A nanobody against a cupin domain

The surface this nanobody covers is a largely hydrophobic patch of beta strands and neighbouring loops on a cupin type-2 domain-containing protein from Pseudomonadota. All structures and outcomes here are computed, with a model's assessment of the interface standing in for any measurement of binding.

Target sequence: MLVGYIHKPKGTGARMHTHPNEQFNFVLKGTLHGSVDGHDFVAPQGTLIYIPADTPHTISATQEEDVIFLAIKDLSHGIIGTAVDGTMDGALYDPGFEPGATKA

Starting nanobody: QVQLQESGGGLVQAGGSLRLSCAASGNISNILFTGWYRQAPGKEREFVAGIILGVIILYADSVKGRFTISRDNAKNTVYLQMNSLKPEDTAVYYCAVQGPTRAGSGKNSEYWGQGTQVTVSS

Computed backbone of the complex, before any changes:
């Protein structure tokens, strides 16, 4: 299990993608927006978001403020996302999941 | 179909201690998160402490080092031990649980208790 501390600047998002790891996001500050399995969400501070394995999802911050959240996922499948359009998306590691990126 | 019952609130002098309890009953098999929140008059509700997946423990910065969250699996009860209390900790404290939430309005697995008042006098 890997835990990342993610700071997403206001006005940013990510491409819709999947990965084999199930993932939980817990919102620490601000409001996280996004979609999981085609269902849109708005998650203020103190909200846990569950992303099942191999499920299309995206997340974003609003134009007005940054969002900070804790990302929790299993490492048994690596950390490589696949864009919904079939391209390999992102670096080998998502932000906050680089080796040594563990936060208290 | 989850019922939460909070207890342990009250009036205490600054520097004192209280222990809040949150007993869960009903269909509790899908709870992924249990947490404490608080709301002071005229302020928004804020996160205090929580347990994610039964193993990851988080605290708000304002309570870290003073508050301890724990659980008793046999009793399906979560506790908030509050030490070194300050007048700023005065609020109604709420217990909440969350199950699998994919986001999507109206399809939540979120349940809240009624709240218990904590008053810290100076």
């Amino acid at each position: 299990m890997l835990v990342g501390y993610i700071h997403k600047p206001k006005g940013t998002g990510a491409r819709m993608h999947t990965h084999p790891n199930e993932q939980f996001n817990f919102v620490l500050k601000g409001t996280l927006h996004g979609s999981v399995d085609g269902h849109d969400f708005v998650a203020p501070q103190g909200t846990l978001i569950y992303i099942p394995a191999d499920t299309p999802h995206t997340i974003s911050a609003t134009q007005e403020e940054d969002v900070i959240f804790l990302a929790i996922k299993d490492l048994s499948h690596g950390i490589i996302g696949t864009a919904v359009d079939g391209t390999m998306d992102g670096a080998l590691y998502d932000p906050g999941f680089e080796p040594g990126a563990t936060k208290a | 179909q989850v019922q939460l019952q909070e207890s342990g609130g009250g009036l205490v002098q600054a520097g004192g201690s209280l222990r809040l309890s949150c007993a869960a009953s009903g269909n509790i098999s899908n709870i992924l998160f249990t947490g404490w929140y608080r709301q002071a008059p005229g302020k928004e509700r804020e996160f205090v402490a929580g347990i994610i997946l039964g193993v990851i423990i988080l605290y708000a910065d304002s309570v870290k080092g003073r508050f301890t969250i724990s659980r008793d699996n046999a009793k399906n009860t979560v506790y908030l031990q509050m030490n070194s209390l300050k007048p700023e900790d005065t609020a109604v404290y709420y217990c909440a649980v969350q199950g699998p939430t994919r986001a999507g309005s109206g399809k939540n697995s979120e349940y809240w208790g009624q709240g218990t008042q904590v008053t810290v006098s100076s």

Residues are numbered sequentially along each chain, not by an antibody scheme. Every replacement is in the binder, whose three variable loops are CDR1, CDR2 and CDR3. Each round is compared with the parent sequence, the best design so far. The starting nanobody has no reliably predicted position on the target.

Round 1. Q: What does p.Phe33Tyr + p.Leu58Val do to the starting design?
A: The modelled interface improves, and both replacements enter the parent sequence. A defined pose emerges, with Tyr33 in CDR1 against the target's Phe26 and Val58 in CDR2 against its Phe26 and Leu28. An aromatic ring and a compact aliphatic group plausibly suit this nonpolar surface, though their contributions cannot be separated.

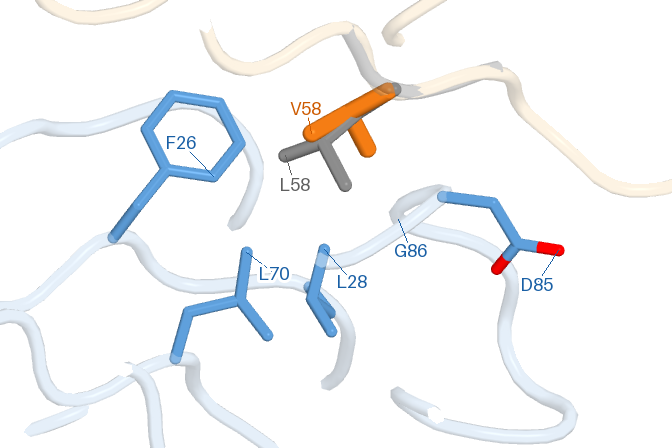
p.Leu58Val near target Phe26, Leu28 and Leu70, with the old binder laid onto the new pose, the old side chain gray, the new one orange and target residues blue. Each close-up shows one of several predicted models, with close polar atoms joined by dashes; the text counts only contacts that most of the models share.

Round 2. Q: How does p.Val58His fare in CDR2?
A: The modelled interface deteriorates sharply, so Val58 stays. Valine rests on the target's Phe26 and Leu28, whereas the histidine variant has no dependable pose. A larger, polar ring probably fits poorly against these hydrocarbon side chains.

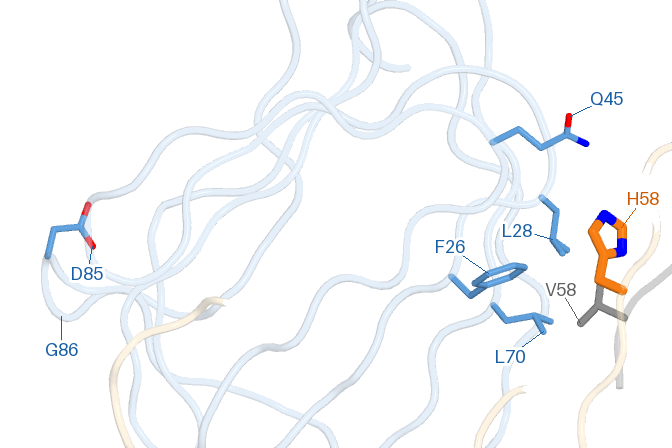
p.Val58His with target Phe26, Leu28, Gln45 and Leu70.

Round 3. Q: What follows from p.Tyr33Glu + p.Val58Ala?
A: A large deterioration of the modelled interface rules the pair out. Both original residues touch the target's Phe26, and without them the binder cannot be placed with confidence. Glutamate brings charge to an oily patch and alanine offers less surface, so either could be responsible.

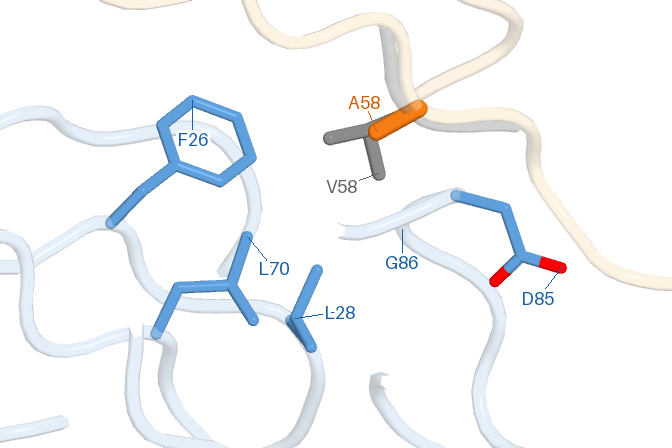
p.Val58Ala near target Phe26, Leu28 and Leu70, with the variant laid onto the earlier pose.

Round 4. Q: What is the effect of p.Leu32Val in CDR1?
A: The modelled interface improves, and Val32 is carried forward. Both side chains lie against the target's Phe24, but new contacts appear in CDR3: Gln98, Pro100 and Arg102 meet target Leu48, Tyr50 and Val36, respectively. The shorter side chain may let that loop settle closer.

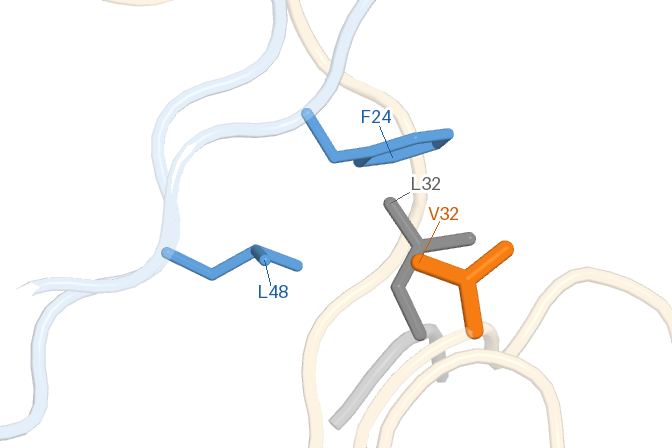
p.Leu32Val with target Phe24 and Leu48.

Round 5. Q: How does p.Ile52Leu + p.Pro100Tyr + p.Arg102Lys + p.Gly104Asp compare?
A: The modelled interface deteriorates greatly, and none is kept. In CDR2, residue 52 retains the target's Phe26 but trades its Ile72 for Leu48. Tyr100 adds a hydrogen bond to the target's Leu48 backbone, yet Lys102 and Asp104 make no lasting contact. The binder's Ala103 also loses its packing on target Val36 and Phe41 and its backbone hydrogen bond with Tyr50. This loosening of CDR3 may outweigh the new bond.

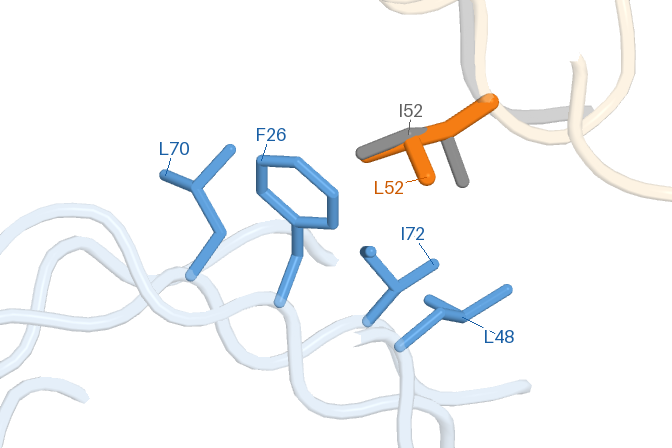
p.Ile52Leu with target Phe26, Leu48, Leu70 and Ile72.

Round 6. Q: What happens with p.Val55Glu + p.Pro100Leu?
A: The modelled interface deteriorates, leaving the parent sequence unchanged. Glu55 in CDR2 gives up valine's faint contact with the target's Met1, and Leu100 keeps target Tyr50 but not Phe24. As the pose shifts, Ile52 gains target Leu48, Gln98 loses it, and Arg102 leaves target Val36 and Asp37. Neither replacement can be blamed individually.

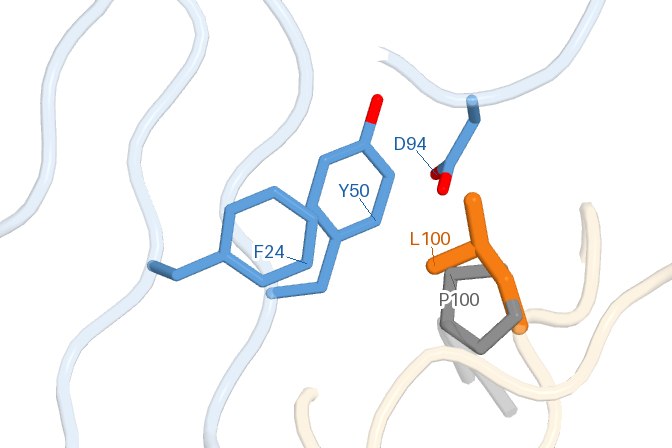
p.Pro100Leu near target Phe24 and Tyr50, with the old binder laid onto the new pose.

Round 7. Q: What comes of p.Ile52Tyr + p.Pro100Met + p.Arg102Leu + p.Ala103Phe?
A: The set is dropped because the modelled interface deteriorates severely. No credible pose remains. In the parent sequence all four positions touch the target, with Ile52 on its Phe26 and Ile72 and Ala103 bonded backbone to backbone with its Tyr50. Bulky rings may crowd those places, although the cause is not isolated.

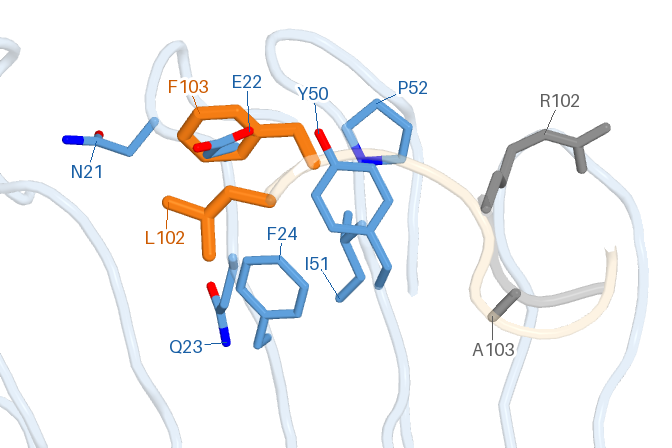
p.Ala103Phe + p.Arg102Leu near target Phe24, Tyr50 and Pro52, with the variant laid onto the earlier pose.

Round 8. Q: What does p.Asn108Leu do in CDR3?
A: It improves the modelled interface and joins the parent sequence. Asparagine has no stable partner, while leucine sits against the target's Leu48 and Tyr50. The pose moves, costing Gln98 its packing and hydrogen bond at target Leu48, and Arg102 its contact with target Val36. The new hydrophobic contact apparently more than compensates.

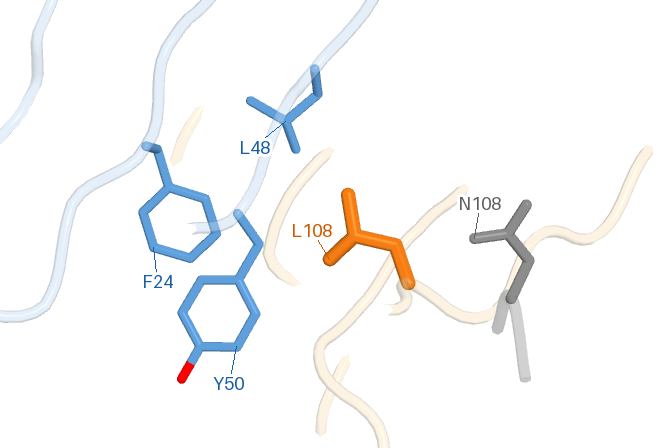
p.Asn108Leu near target Phe24, Leu48 and Tyr50, with the old binder laid onto the new pose.

Round 9. Q: How does p.Pro100Leu behave on its own?
A: The modelled interface is essentially unchanged, and Pro100 remains. Proline and leucine both lean on the target's Tyr50, suggesting that either nonpolar side chain serves in this pose.

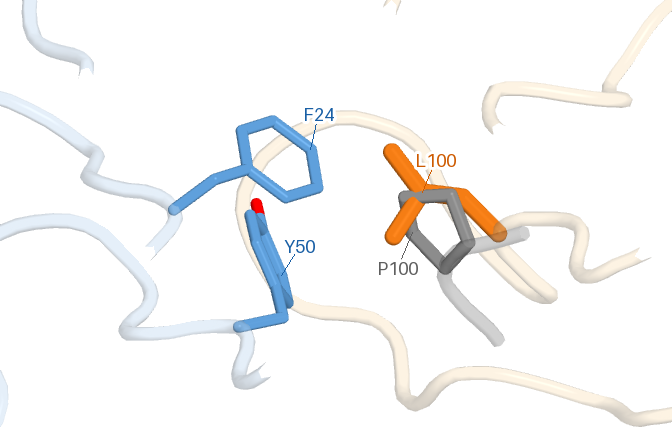
p.Pro100Leu with target Phe24 and Tyr50.

Round 10. Q: What results from p.Thr34Met + p.Pro100Leu + p.Ala103Arg + p.Gly106Ser?
A: All four are carried forward, as the modelled interface improves. Positions 34 and 103 have no consistent target contact before or after, and Leu100 keeps target Tyr50. Gly106 only grazes the target's Val36, Tyr50 and Pro52, whereas Ser106 nestles against Val36 and Pro52. That closer fit is a plausible explanation, but serine is not tested alone.

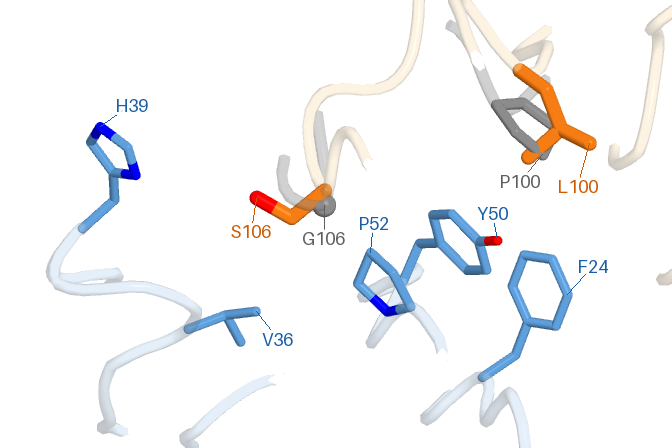
p.Gly106Ser + p.Pro100Leu with target Phe24, Val36, Tyr50 and Pro52.

Round 11. Q: What is the outcome of p.Tyr33His in CDR1?
A: The modelled interface deteriorates, so Tyr33 is retained. Tyrosine spans the target's Phe26 and Leu48, while histidine reaches only Phe26. The smaller, more polar ring seems to cover this patch less well, even though Leu100 picks up target Phe24.

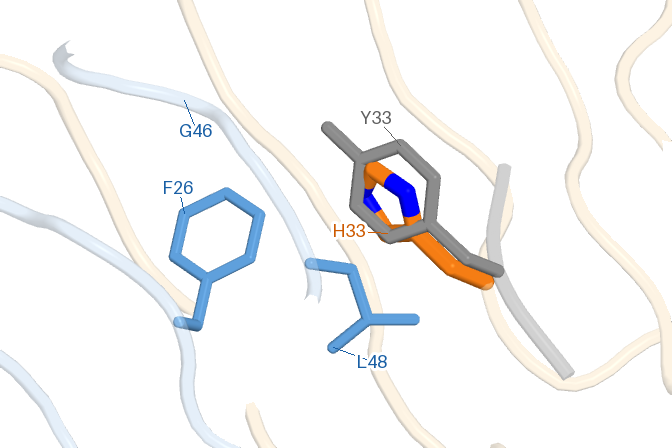
p.Tyr33His with target Phe26, Gly46 and Leu48.

Round 12. Q: Where does p.Ser105Leu in CDR3 lead?
A: The modelled interface holds about level, and the replacement is not adopted. Both residues merely brush the target's Tyr50 and Pro52, while the binder's Ile56 loses target Val3. Added hydrophobicity seems to offer little where the side chain scarcely meets the target.

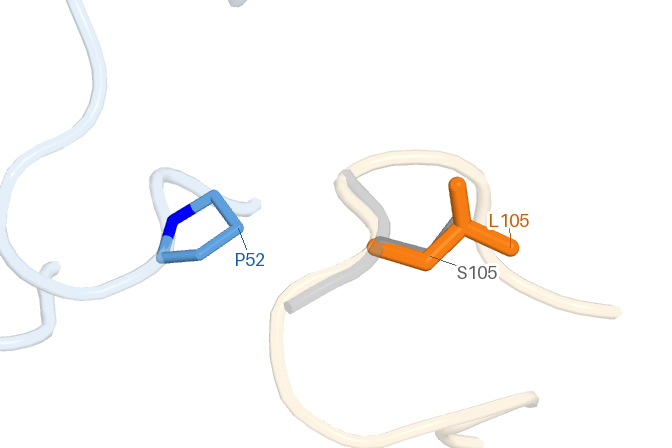
p.Ser105Leu with target Pro52.

Round 13. Q: How does the design respond to p.Ile52Ala + p.Leu100His?
A: Its modelled interface deteriorates drastically, and the parent sequence stands. Ile52 bridges the target's Phe26 and Ile72, and Leu100 rests on its Tyr50, but the variant has no trustworthy pose. Shrinking one hydrophobic contact while making another polar probably removes too much support.

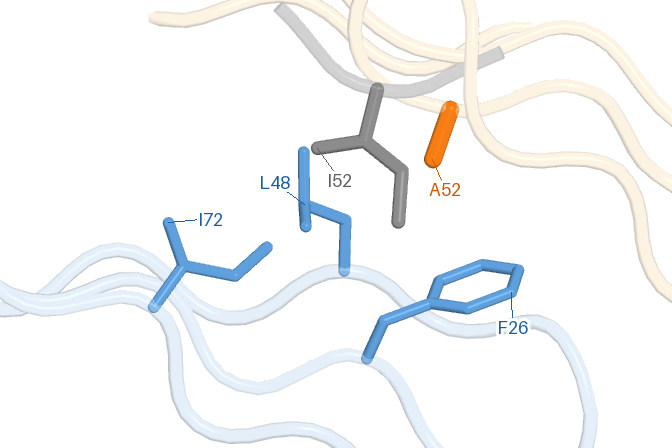
p.Ile52Ala with target Phe26, Leu48 and Ile72.

Round 14. Q: What does p.Val32Leu + p.Tyr33Phe + p.Leu100Arg + p.Leu108Val produce?
A: The modelled interface deteriorates by a wide margin, and all four are discarded. Arg100 keeps target Tyr50, adds a hydrogen bond to it and forms a salt bridge with target Glu22. Leu32 adds the target's Leu48 to its Phe24 contact, but Phe33 and Val108 both lose Leu48. The polar gains may not repay that lost packing, though no single cause is established.

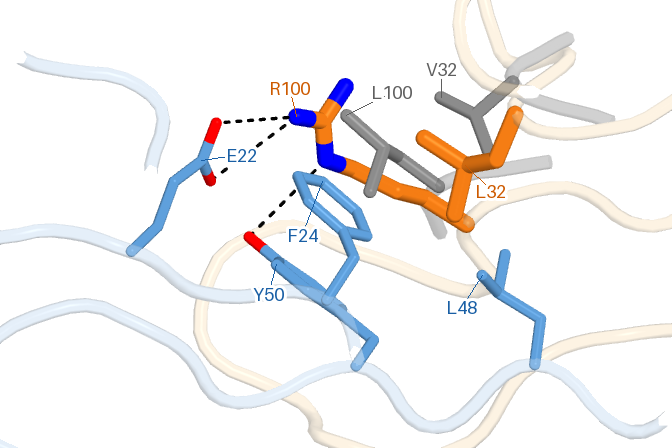
p.Leu100Arg + p.Val32Leu with target Glu22, Phe24, Leu48 and Tyr50.

Round 15. Q: What is the effect of p.Val32Leu + p.Gln98Asp + p.Gly99Asp + p.Ser106Gly?
A: Here the modelled interface deteriorates, and nothing carries over. Residue 32 still meets target Phe24, residue 98 still skims target Leu48, and residue 99 still has no regular partner. Gly106 gives up serine's packing on the target's Val36 and Pro52, and Ile56 loses target Val3. These losses, the longer residue 32 or the two unpaired charges could each contribute.

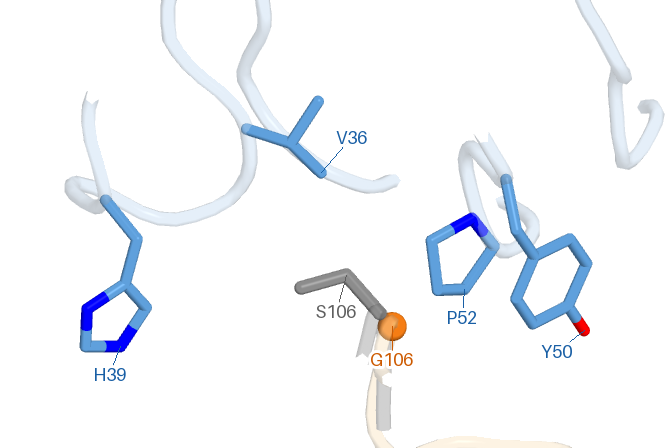
p.Ser106Gly with target Val36, His39, Tyr50 and Pro52.

Round 16. Q: How does p.Ser106Trp fare?
A: Ser106 stays, since the modelled interface deteriorates. Tryptophan lies on the target's Tyr50 instead of its Val36 and Pro52, and Gln98 regains target Leu48. The large ring probably cannot occupy the spot that serine fits.

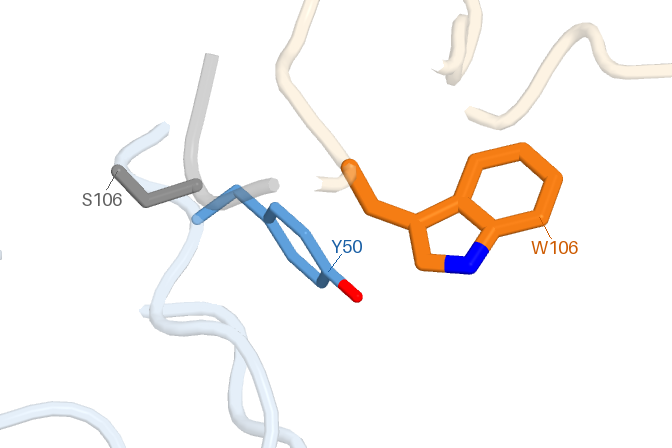
p.Ser106Trp near target Tyr50, with the old binder laid onto the new pose.

Round 17. Q: What follows from p.Leu53Ser + p.Val58Ile in CDR2?
A: The modelled interface deteriorates, and the pair is set aside. Ile58 keeps the target's Phe26 and Leu28 and also reaches Leu70. Ser53, however, gives up leucine's contact with target Phe24 and just grazes Leu75, while Ile56 loses target Val3. Uncovering Phe24 is a likely cost, but isoleucine's own effect is unresolved.

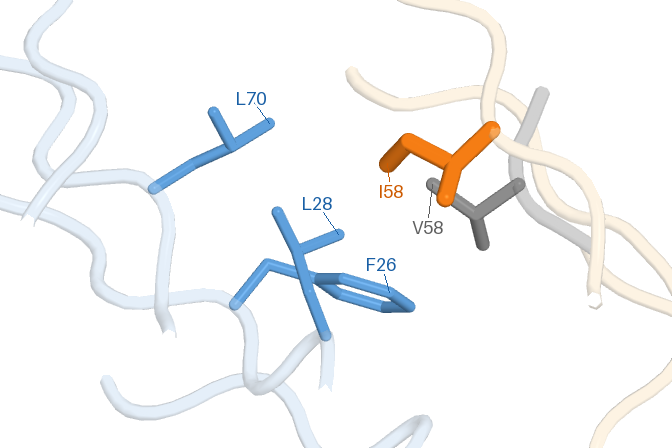
p.Val58Ile with target Phe26, Leu28 and Leu70.

The best design overall is the one from round 10. Its modelled interface is greatly improved over the start and is predicted with confidence. It carries p.Leu32Val + p.Phe33Tyr + p.Thr34Met + p.Leu58Val + p.Pro100Leu + p.Ala103Arg + p.Gly106Ser + p.Asn108Leu.

Final nanobody: QVQLQESGGGLVQAGGSLRLSCAASGNISNIVYMGWYRQAPGKEREFVAGIILGVIIVYADSVKGRFTISRDNAKNTVYLQMNSLKPEDTAVYYCAVQGLTRRGSSKLSEYWGQGTQVTVSS

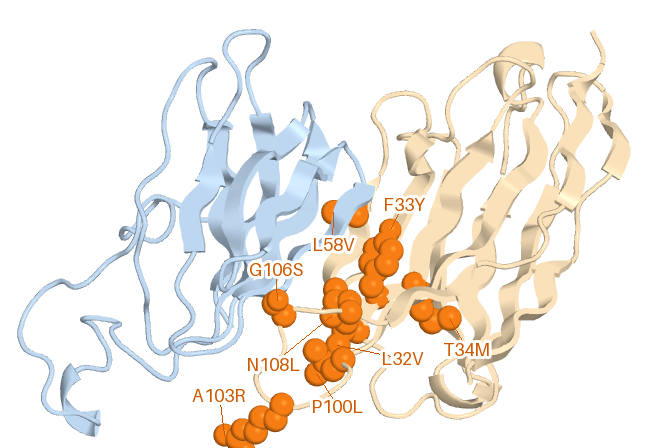
The whole final complex, with the target pale blue, the binder pale orange and side chains that differ from the start as orange spheres.

The predictions favor a binder that covers the target's Phe24, Phe26, Leu28, Leu48 and Tyr50 with well-fitted, mostly nonpolar side chains. In CDR1, that means a compact valine at 32 and tyrosine at 33. CDR2 supplies aliphatic residues: Ile52 on target Phe26 and Ile72, Leu53 on Phe24, Ile56 on Met1, Val3 and Ile72, and Val58 on Phe26 and Leu28. In CDR3, they favor leucine at 108, leucine or proline at 100, and a small side chain such as serine at 106. The framework adds contacts that no round varies: Tyr37 hydrogen-bonds to the target's Gly46 backbone, Phe47 lies against its Phe26, Gln45 and Gly46, and Asp61 forms a salt bridge with its Lys29.

The clearest things to avoid, according to single replacements, are histidine at 33 or 58, tryptophan at 106 and leucine in place of Val32. Combined replacements also argue, less directly, against disturbing Ile52 or Leu53 and against giving up hydrophobic packing for an extra hydrogen bond or salt bridge.